# Side-chain swaps at the interface of a designed minibinder and a DUF4494 domain-containing protein

The target is a DUF4494 domain-containing protein from Prevotellaceae.

Target sequence: MDGLKMRTGKYFEVSAKVTKTQEDGEEKRVKETVVVEAESFGDAEEKALTEYDGYDVDIVSVSIAPYKEVLFSKDGNDDKFYKAKVDFISLDEKTGKEQRTKVVYLVQASSLSRALAYIDKVMKEAMLDYVSLAATGTSVEAVFLKGEVIWL

Starting binder, a 78-residue minibinder: SKMKEVKKKRENYPVYHYYRDGEKFAFAKIYSSKDQPKIGMLPFEVRKRVDEEREHAFETAGEFDTFEEAKELVEELA

Folding the sequences together gives this model.
Amino acid sequence: MDGLKMRTGKYFEVSAKVTKTQEDGEEKRVKETVVVEAESFGDAEEKALTEYDGYDVDIVSVSIAPYKEVLFSKDGNDDKFYKAKVDFISLDEKTGKEQRTKVVYLVQASSLSRALAYIDKVMKEAMLDYVSLAATGTSVEAVFLKGEVIWL
Amino acid sequence: SKMKEVKKKRENYPVYHYYRDGEKFAFAKIYSSKDQPKIGMLPFEVRKRVDEEREHAFETAGEFDTFEEAKELVEELA
């Protein structure tokens, strides 16, 4: 899949309040959300705190992400993250009826429509039957991966 | 040994910081996830400091079913 990479992992959403200096020199308290690949709540919190080293930061919350896969884009214009919820469609062998399984993805894209197009491309190339249920913008600022830095 | 416990409140779970007498940085923490969805770990994780020069440099030292068991390990690390 050229230009797109799906990564399976254990993801946490970390919300923090951080003091940042604006372009005019004024300090402002902002709320940021980052995604961290981690093994525990503590691991996620400490990784997020390390990324904020040098800042005045308070962790607000650490939550298990509703997605186990993140779709990354190599396109430098893809500077935002979207949650996409899909149903996978399969046949229940016992009843002969459709069976649906809900999955949530985090998708790097420049817009909601681009995020949906990326999901469709991945699903079609994998020959998966699916329908899109929902997609929404997020306030995710960055995704920090375990062991390696992916340039975003 | 004597140690100071500081509970730090999060919206969704508490973190307990443990300091040796007179030290600026905690030597250990207990993270409680008992009220959170399971992640394949026991609900109380002890994390120990691994770098005295970096404020947030910890690693897991154990996980436990109860706060009391976690605190016993923290006391041993003190």

Structures and outcomes alike were computed, not measured: a structure prediction model's reading of each interface, rather than an assay, decided how the designs ranked.

## The first loop and the strands beside it

Round 1 combined V6I, on the binder's first strand, with R10H, in the loop that follows. The predicted affinity of this variant, set against the best design so far, came out far behind, so the starting design was kept. Position 6 touched nothing on the target before or after. R10 had formed a salt bridge with target E45 and lain against target I59. H10 kept the I59 contact and hydrogen-bonded to E45 and to the I59 backbone, but the salt bridge was gone. Elsewhere, binder R47 lost its salt bridge with target E46. Weaker charge pairing with the target's acidic residues may explain the drop.

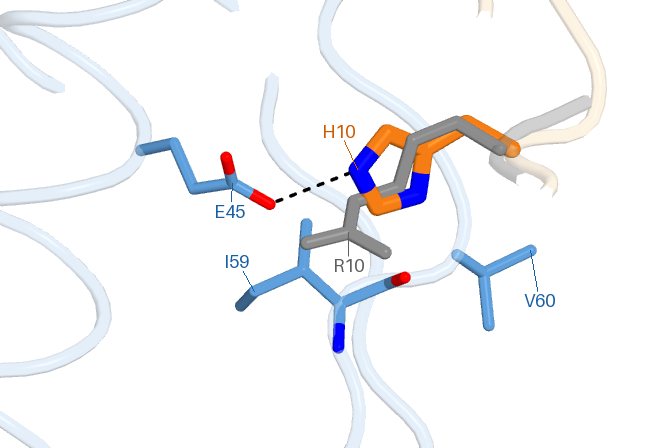
Close-up of R10H with target residues E45, I59 and V60; the old side chain is gray, the new one orange and the target blue. The close-ups each come from a single predicted structure, whose polar contacts are dashed; the text goes by what most predictions agree on, which may be fewer bonds.

Round 2 paired Y13R, in the same loop, with E45M, on the binder's fourth strand. The pair was worth a look, because it was predicted to impair binding greatly; the starting design stayed in place. Y13 had rested on target F41 and V62 and hydrogen-bonded to target E45, while binder E45 had hydrogen-bonded to target S40. The model could not place the new complex with confidence, so no new contacts can be read. One plausible factor is that methionine cannot replace the hydrogen bond to S40.

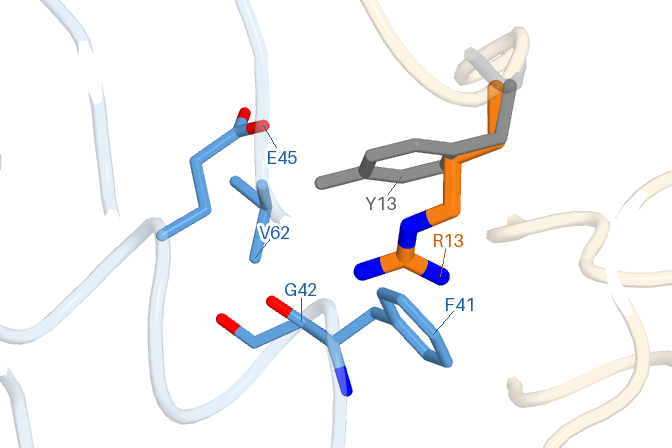
Close-up of Y13R, laid onto the earlier design's pose, with target residues F41, G42, E45 and V62.

Round 3 brought in M41L, in a loop, and R47P, on the fourth strand. As far as predicted binding goes, the pair was strongly detrimental, and it was dropped. M41 had sat against target S40. R47 had done more, covering target G42, D43 and E46 and forming salt bridges with both acids. The variant had no reliable modelled position. Proline carries no charge and cannot make those salt bridges, which probably mattered, though M41L was never tested apart from it.

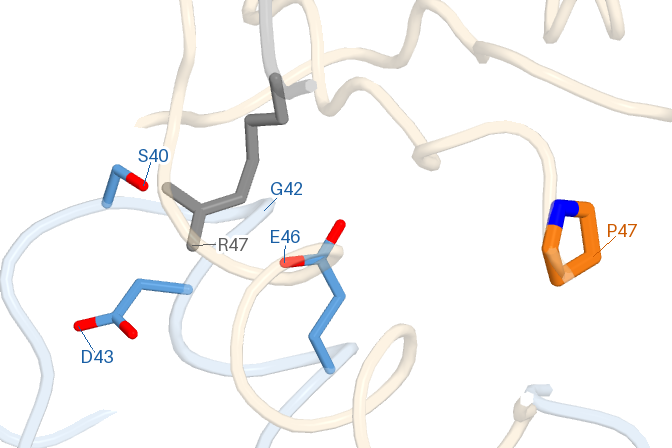
Close-up of R47P, laid onto the earlier design's pose, with target residues S40, G42, D43 and E46.

Round 4 joined E11M, in the first loop, to K29Y, on the third strand. This form of the binder was predicted to grip the target far less tightly, and the starting design remained the best. M11 kept the backbone-to-backbone hydrogen bond with target V60 and spread its packing from V60 to S61. K29 had formed a salt bridge with target E46; Y29 instead hydrogen-bonded to the backbone of target G42. Losing a positive charge opposite E46 is the likelier cause, but the two swaps were not separated.

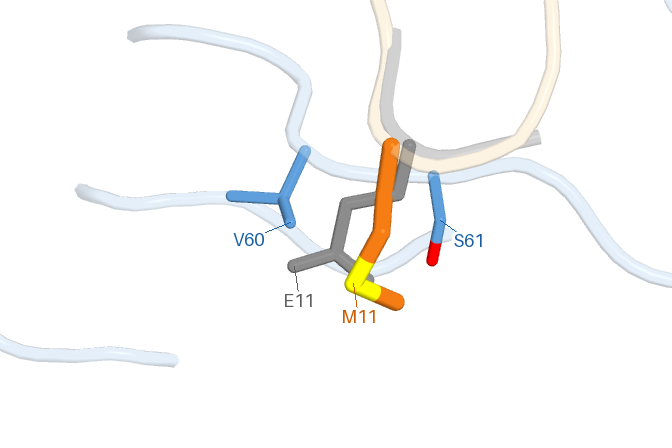
Close-up of E11M with target residues V60 and S61.

## Around the target's acidic helix

Round 5 put R10H together with F58L, on the binder's fifth strand. The binder carrying both fell far short of the best design so far in predicted binding, and it was not kept. R10 had paired with target E45 and touched I59, and F58 had lain against target E46. The new complex had no trustworthy modelled pose, so its contacts cannot explain the result. The swaps did remove a full positive charge and an aromatic ring from this area.

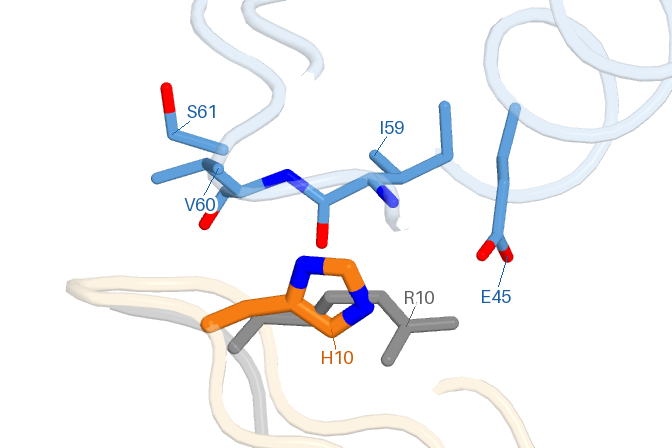
Close-up of R10H, in the variant also carrying F58L, with target residues E45, I59, V60 and S61.

Round 6 changed two strand residues, Y31N and E45Y. Basically, the pair pushed predicted binding sharply downward, and the starting design carried on. Y31 had covered target G42, E45 and E46 and hydrogen-bonded to both glutamates. Binder E45 had hydrogen-bonded to target S40. The model again gave no dependable placement. Asparagine is much smaller than tyrosine and has no ring, so it probably could not cover the same surface.

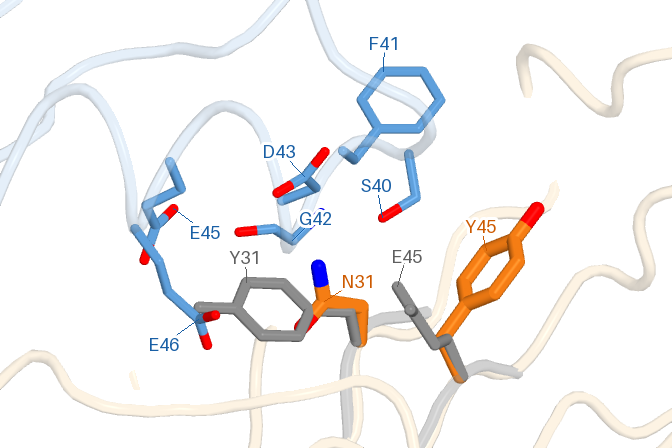
Close-up of Y31N and E45Y, laid onto the earlier design's pose, with target residues S40, F41, G42, D43, E45 and E46.

Round 7 tried R10Y with R47K. The predicted affinity of this variant, measured against the best design so far, came out far behind, leaving the starting design in place. Y10 hydrogen-bonded to target E45 and packed against E45, I59 and V60, but lacked arginine's charge. K47 kept a salt bridge with target D43 and its contact with G42, yet lost the salt bridge with E46. Binder E45 also came close to target D43, which carries the same charge. Reduced charge pairing may outweigh the added tyrosine contacts.

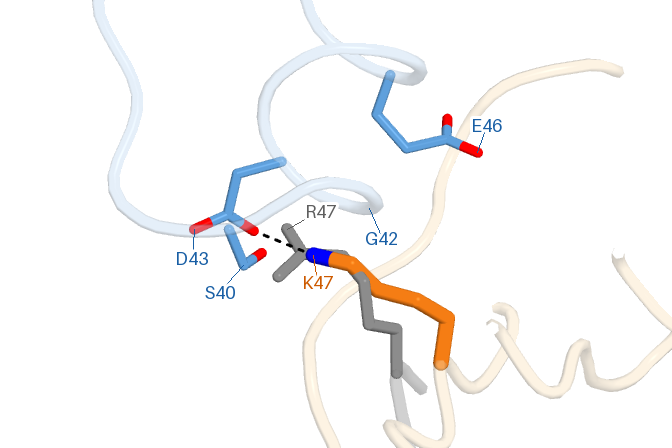
Close-up of R47K with target residues S40, G42, D43 and E46.

Round 8 placed two tryptophans side by side in the first loop, R10W and E11W. They were worth a look, because they were predicted to impair binding plainly, and neither was carried forward. W10 only grazed target D58 and V60, giving up R10's salt bridge with E45. W11 covered a broad patch, E45, I59, V60, S61 and V62, but the backbone hydrogen bond with V60 disappeared. Binder K29 switched its salt bridge from target E46 to E45. Greasy bulk perhaps made poor compensation for lost polar contacts.

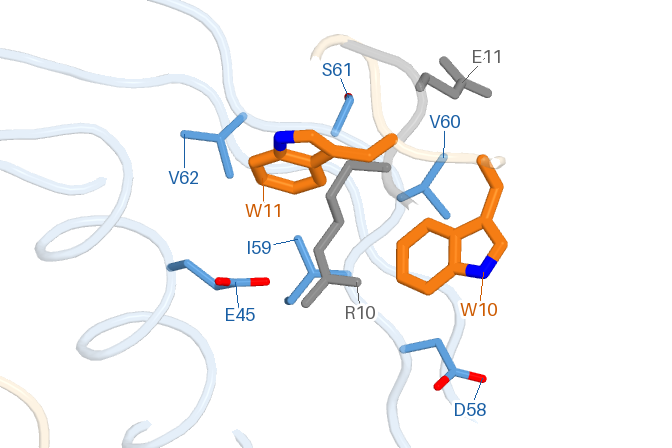
Close-up of R10W and E11W with target residues E45, D58, I59, V60, S61 and V62.

Round 9 returned to R10H, this time with F58Y. As far as predicted binding goes, the pair was detrimental, and the starting design held its place. H10 hydrogen-bonded to target E45 and to the I59 backbone while still touching I59. Y58 kept F58's contact with target E46, and its backbone hydrogen-bonded to that residue. What went missing was R10's salt bridge and R47's packing on E46; either loss may have counted.

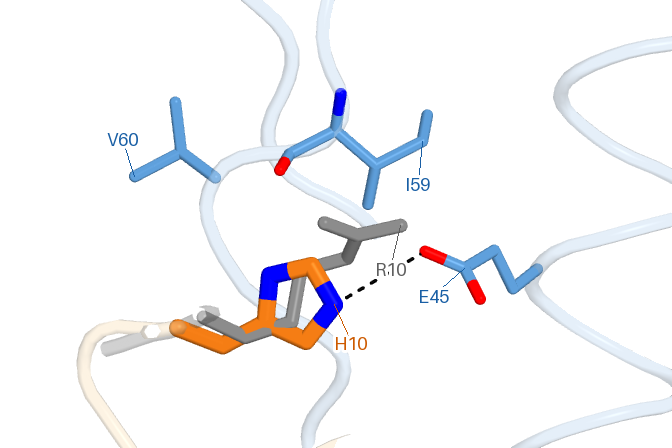
Close-up of R10H, in the variant also carrying F58Y, with target residues E45, I59 and V60.

## From the first helix to the far loop

Round 10 coupled R10N with I39R, on the binder's first helix. This form was predicted to grip the target less tightly, so it was not adopted. N10 made only fleeting contact with target E45, I59, V60 and S61. I39 had filled a mostly greasy patch formed by target F12, S40, F41 and I64; R39 kept F12 and I64 and hydrogen-bonded to the Y11 backbone, but lost S40 and F41. Placing a charge in a greasy patch is usually costly, though N10 may share the blame.

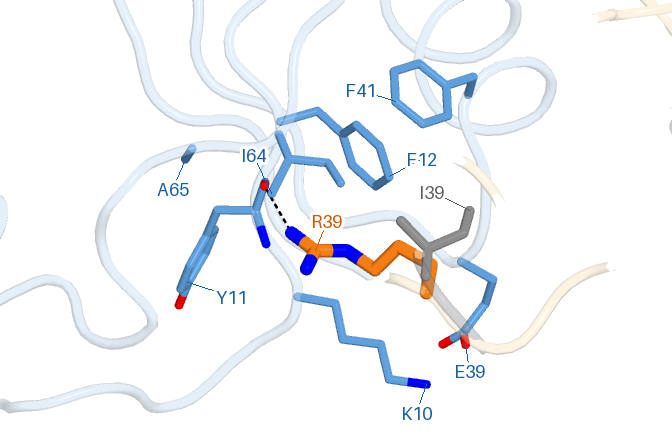
Close-up of I39R with target residues K10, Y11, F12, E39, F41, I64 and A65.

Round 11 swapped K38E, on the first helix, and R54Y, in a loop farther along. The binder carrying both underperformed the best design so far in predicted binding, and the starting design was retained. Position 38 brushed target I64 before and after. R54 had scarcely met target T50, whereas Y54 hydrogen-bonded to it. The contacts do not explain why an apparent gain came with a weaker prediction.

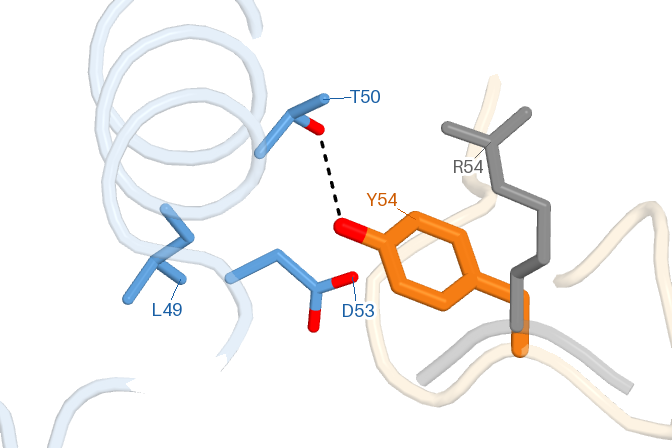
Close-up of R54Y with target residues L49, T50 and D53.

Round 12 joined R10K, in the first loop, to H56Y, in the far loop. Basically, the pair pushed predicted binding upward, and both swaps were carried forward as the new best design. K10 traded the salt bridge with target E45 for one with D58 and hydrogen-bonded to the I59 backbone. Y56 kept H56's contact with target L49 and also reached E46. Nearby, E11 formed a salt bridge with target K31, and Y13 gained contacts with E45 and the I59 backbone. This wider set of contacts may explain the improvement, without showing which swap mattered more.

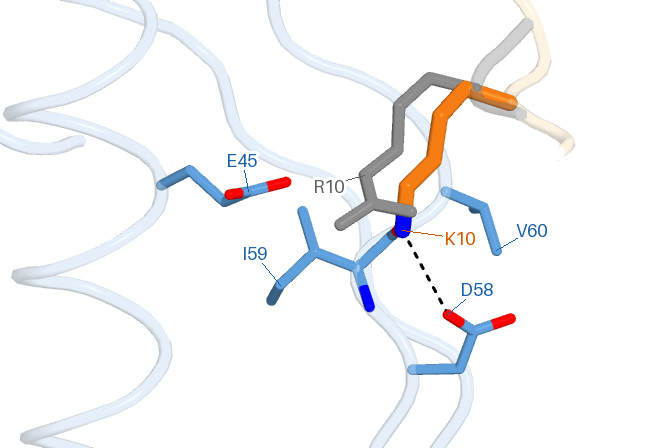
Close-up of R10K with target residues E45, D58, I59 and V60.

## Tyrosines and their polar neighbours

Round 13 tested Y13S, in the first loop, with P37Q, on the first helix. The predicted affinity of this variant came out behind the best design so far, which stayed as it was. Y13 had hydrogen-bonded to target E45 and the I59 backbone and packed against E45, S61 and V62. S13 made no lasting contact, and the salt bridges from K10 and E11 also vanished. P37 had barely met I64, and Q37 met nothing. Serine is probably too small to do tyrosine's work here.

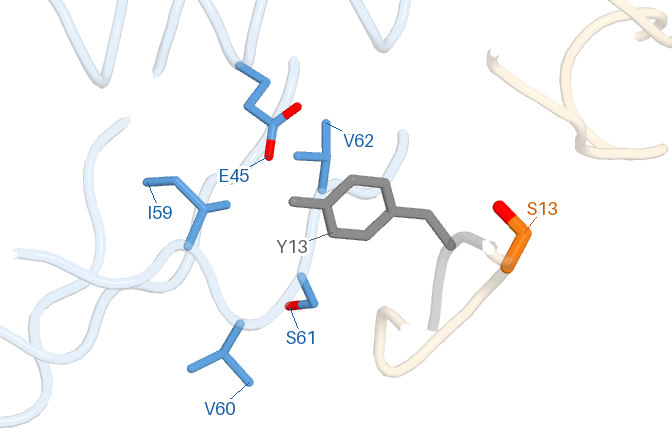
Close-up of Y13S with target residues E45, I59, V60, S61 and V62.

Round 14 combined N12A, in the first loop, with Y31F, on the third strand. The pair was worth a look, because it was predicted to impair binding greatly, and it was left behind. N12 had hydrogen-bonded to target S61, S63 and the V62 backbone; A12 made no steady contact. F31 still covered G42 and E45, and added F41, but lost the hydrogen bond to E45. Both swaps removed polar groups that had met polar partners, a likely reason for the fall.

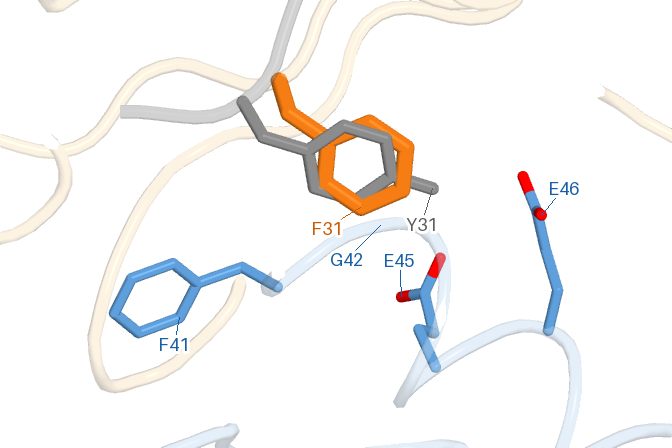
Close-up of Y31F with target residues F41, G42, E45 and E46.

Round 15 set Y13E beside E45L. As far as predicted binding goes, the pair was strongly detrimental, and the round 12 design remained the best. Y13 had its contacts with target E45, I59, S61 and V62, and binder E45 hydrogen-bonded to target S40 and the G42 backbone. No confident model of the variant emerged. A negative charge at position 13 would probably sit badly near target E45, and leucine cannot replace binder E45's hydrogen bonds.

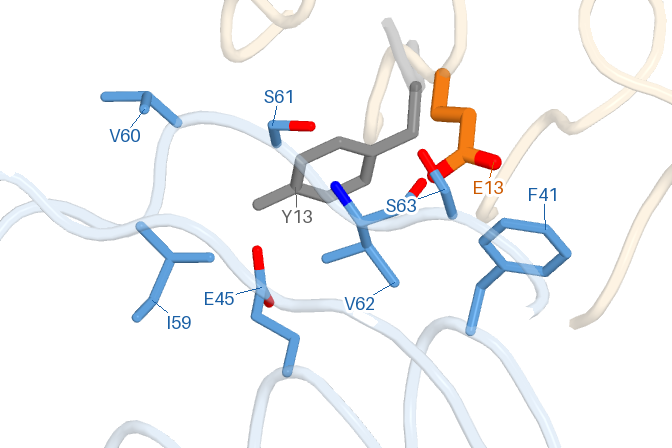
Close-up of Y13E, laid onto the earlier design's pose, with target residues F41, E45, I59, V60, S61, V62 and S63.

## The helix face and the binder's supporting residues

Round 16 paired Q36Y, on the first helix, with V74A, on the second. This form was predicted to grip the target more tightly, and both swaps joined the best design so far. Q36 had touched target F41 and hydrogen-bonded to the V62 backbone. Y36 gave up that hydrogen bond but kept F41, where one aromatic ring against another may suit the surface better. Position 74 touched nothing on the target in either form, so any contribution from it would be indirect.

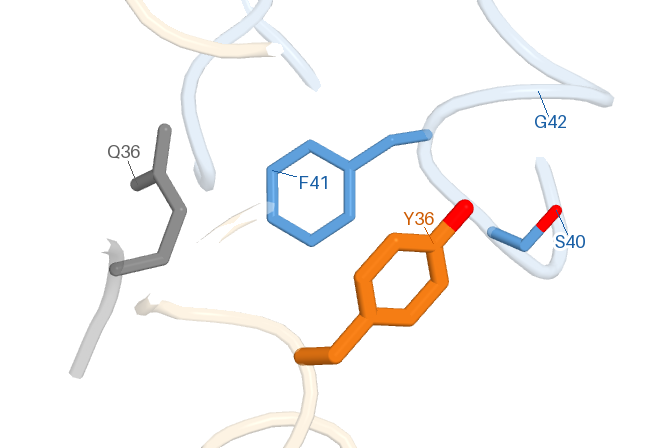
Close-up of Q36Y, with the old binder laid onto the new pose, and target residues S40, F41 and G42.

Round 17 introduced P14T, on the second strand, and R54N, in the far loop. The binder carrying both outperformed the best design so far in predicted binding, and the two swaps were carried forward. Neither position had a steady target contact before or after. A few contacts even disappeared, including Y13's hydrogen bond to the I59 backbone and S33's packing on F41. The contacts therefore do not explain the gain; an effect within the binder itself is possible.

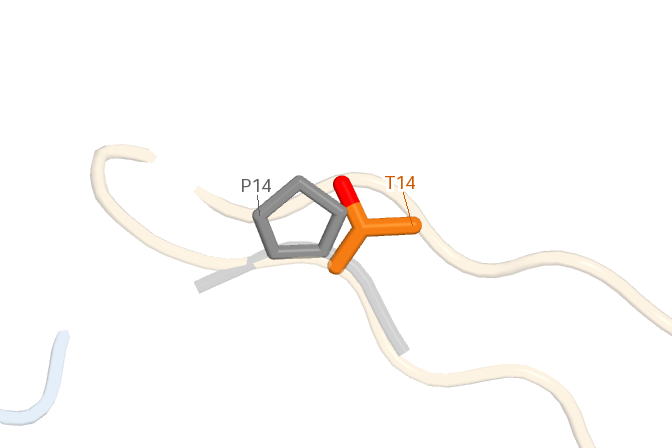
Close-up of P14T, with no target residue close enough to be drawn.

## The loop facing target residues 58 to 62

Round 18 brought back V6I, now with K10H. Basically, the pair pushed predicted binding nowhere, and the round 17 design was kept. K10 had formed a salt bridge with target D58. H10 lost it but kept the hydrogen bond to the I59 backbone and the packing on I59, which Y13 now touched too. These retained contacts may have made up for the missing charge pair.

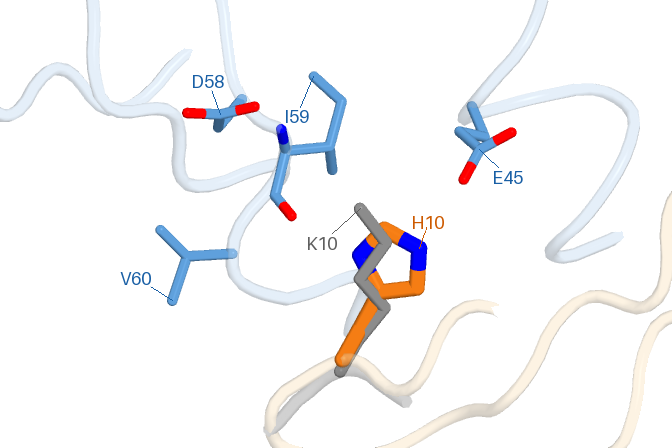
Close-up of K10H with target residues E45, D58, I59 and V60.

Round 19 mixed E11K with Y56S, in the far loop. The predicted affinity of this variant came out even with the best design so far, which stayed unchanged. E11 had formed a salt bridge with target K31; K11 put two positive charges near each other, yet kept the backbone hydrogen bond with V60. Y56 had covered target L49, T50 and D53, and S56 only skimmed this area. Y31 gained a hydrogen bond to E46, which may have offset part of the loss.

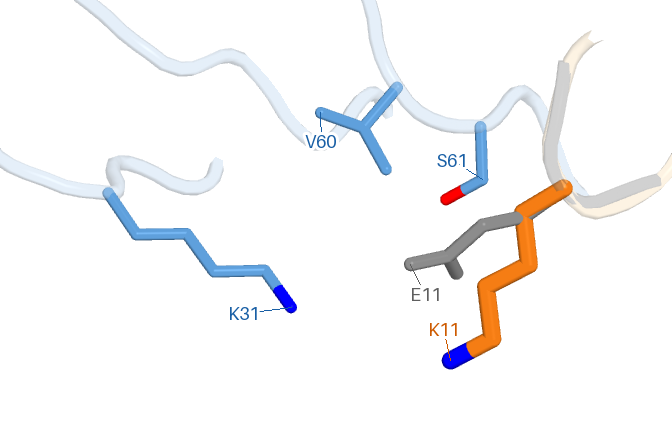
Close-up of E11K with target residues K31, V60 and S61.

## The best design overall

The round 17 design finished as the best, predicted to bind far better than the start. It carries R10K, P14T, Q36Y, R54N, H56Y and V74A.

Final binder: SKMKEVKKKKENYTVYHYYRDGEKFAFAKIYSSKDYPKIGMLPFEVRKRVDEENEYAFETAGEFDTFEEAKELAEELA

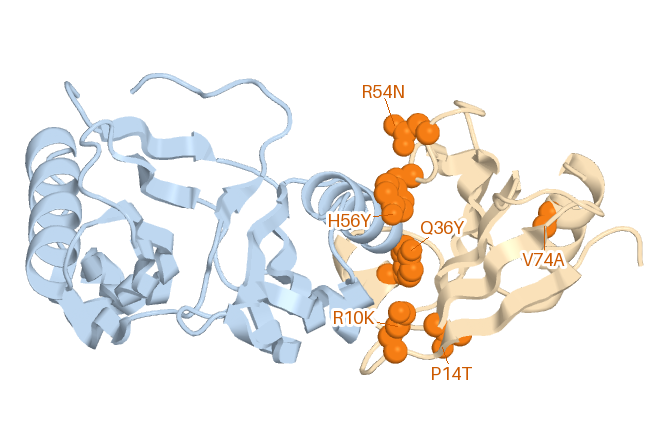
The whole final complex, with the target pale blue, the binder pale orange and the side chains that differ from the start shown as orange spheres.

## What this target wants from a binder

The predictions favor positive side chains facing the target's acidic residues. Arginine at 47 meets D43 and E46, and lysine at 29 meets E46; swaps at both positions ranked far worse, though always with a partner. Lysine at 10 can pair with D58, but histidine there ranked even in the later design, so that charge seems helpful rather than essential.

Tyrosines at 13 and 31 combine a broad ring with a hydrogen bond to target E45, and every replacement tried there came in a losing pair. Asparagine at 12 and glutamate at 45 supply hydrogen bonds that alanine, methionine and leucine cannot. On the helix, a greasy residue at 39 suits the patch around F12, F41 and I64, and an aromatic one at 36 suits F41.

Positions 11 and 56 look more forgiving, since changing both together left the prediction level. The predictions advise against proline at 47, a charge at 39, and small or negative residues at 13. Because swaps always came in pairs, these remain leanings, not isolated effects.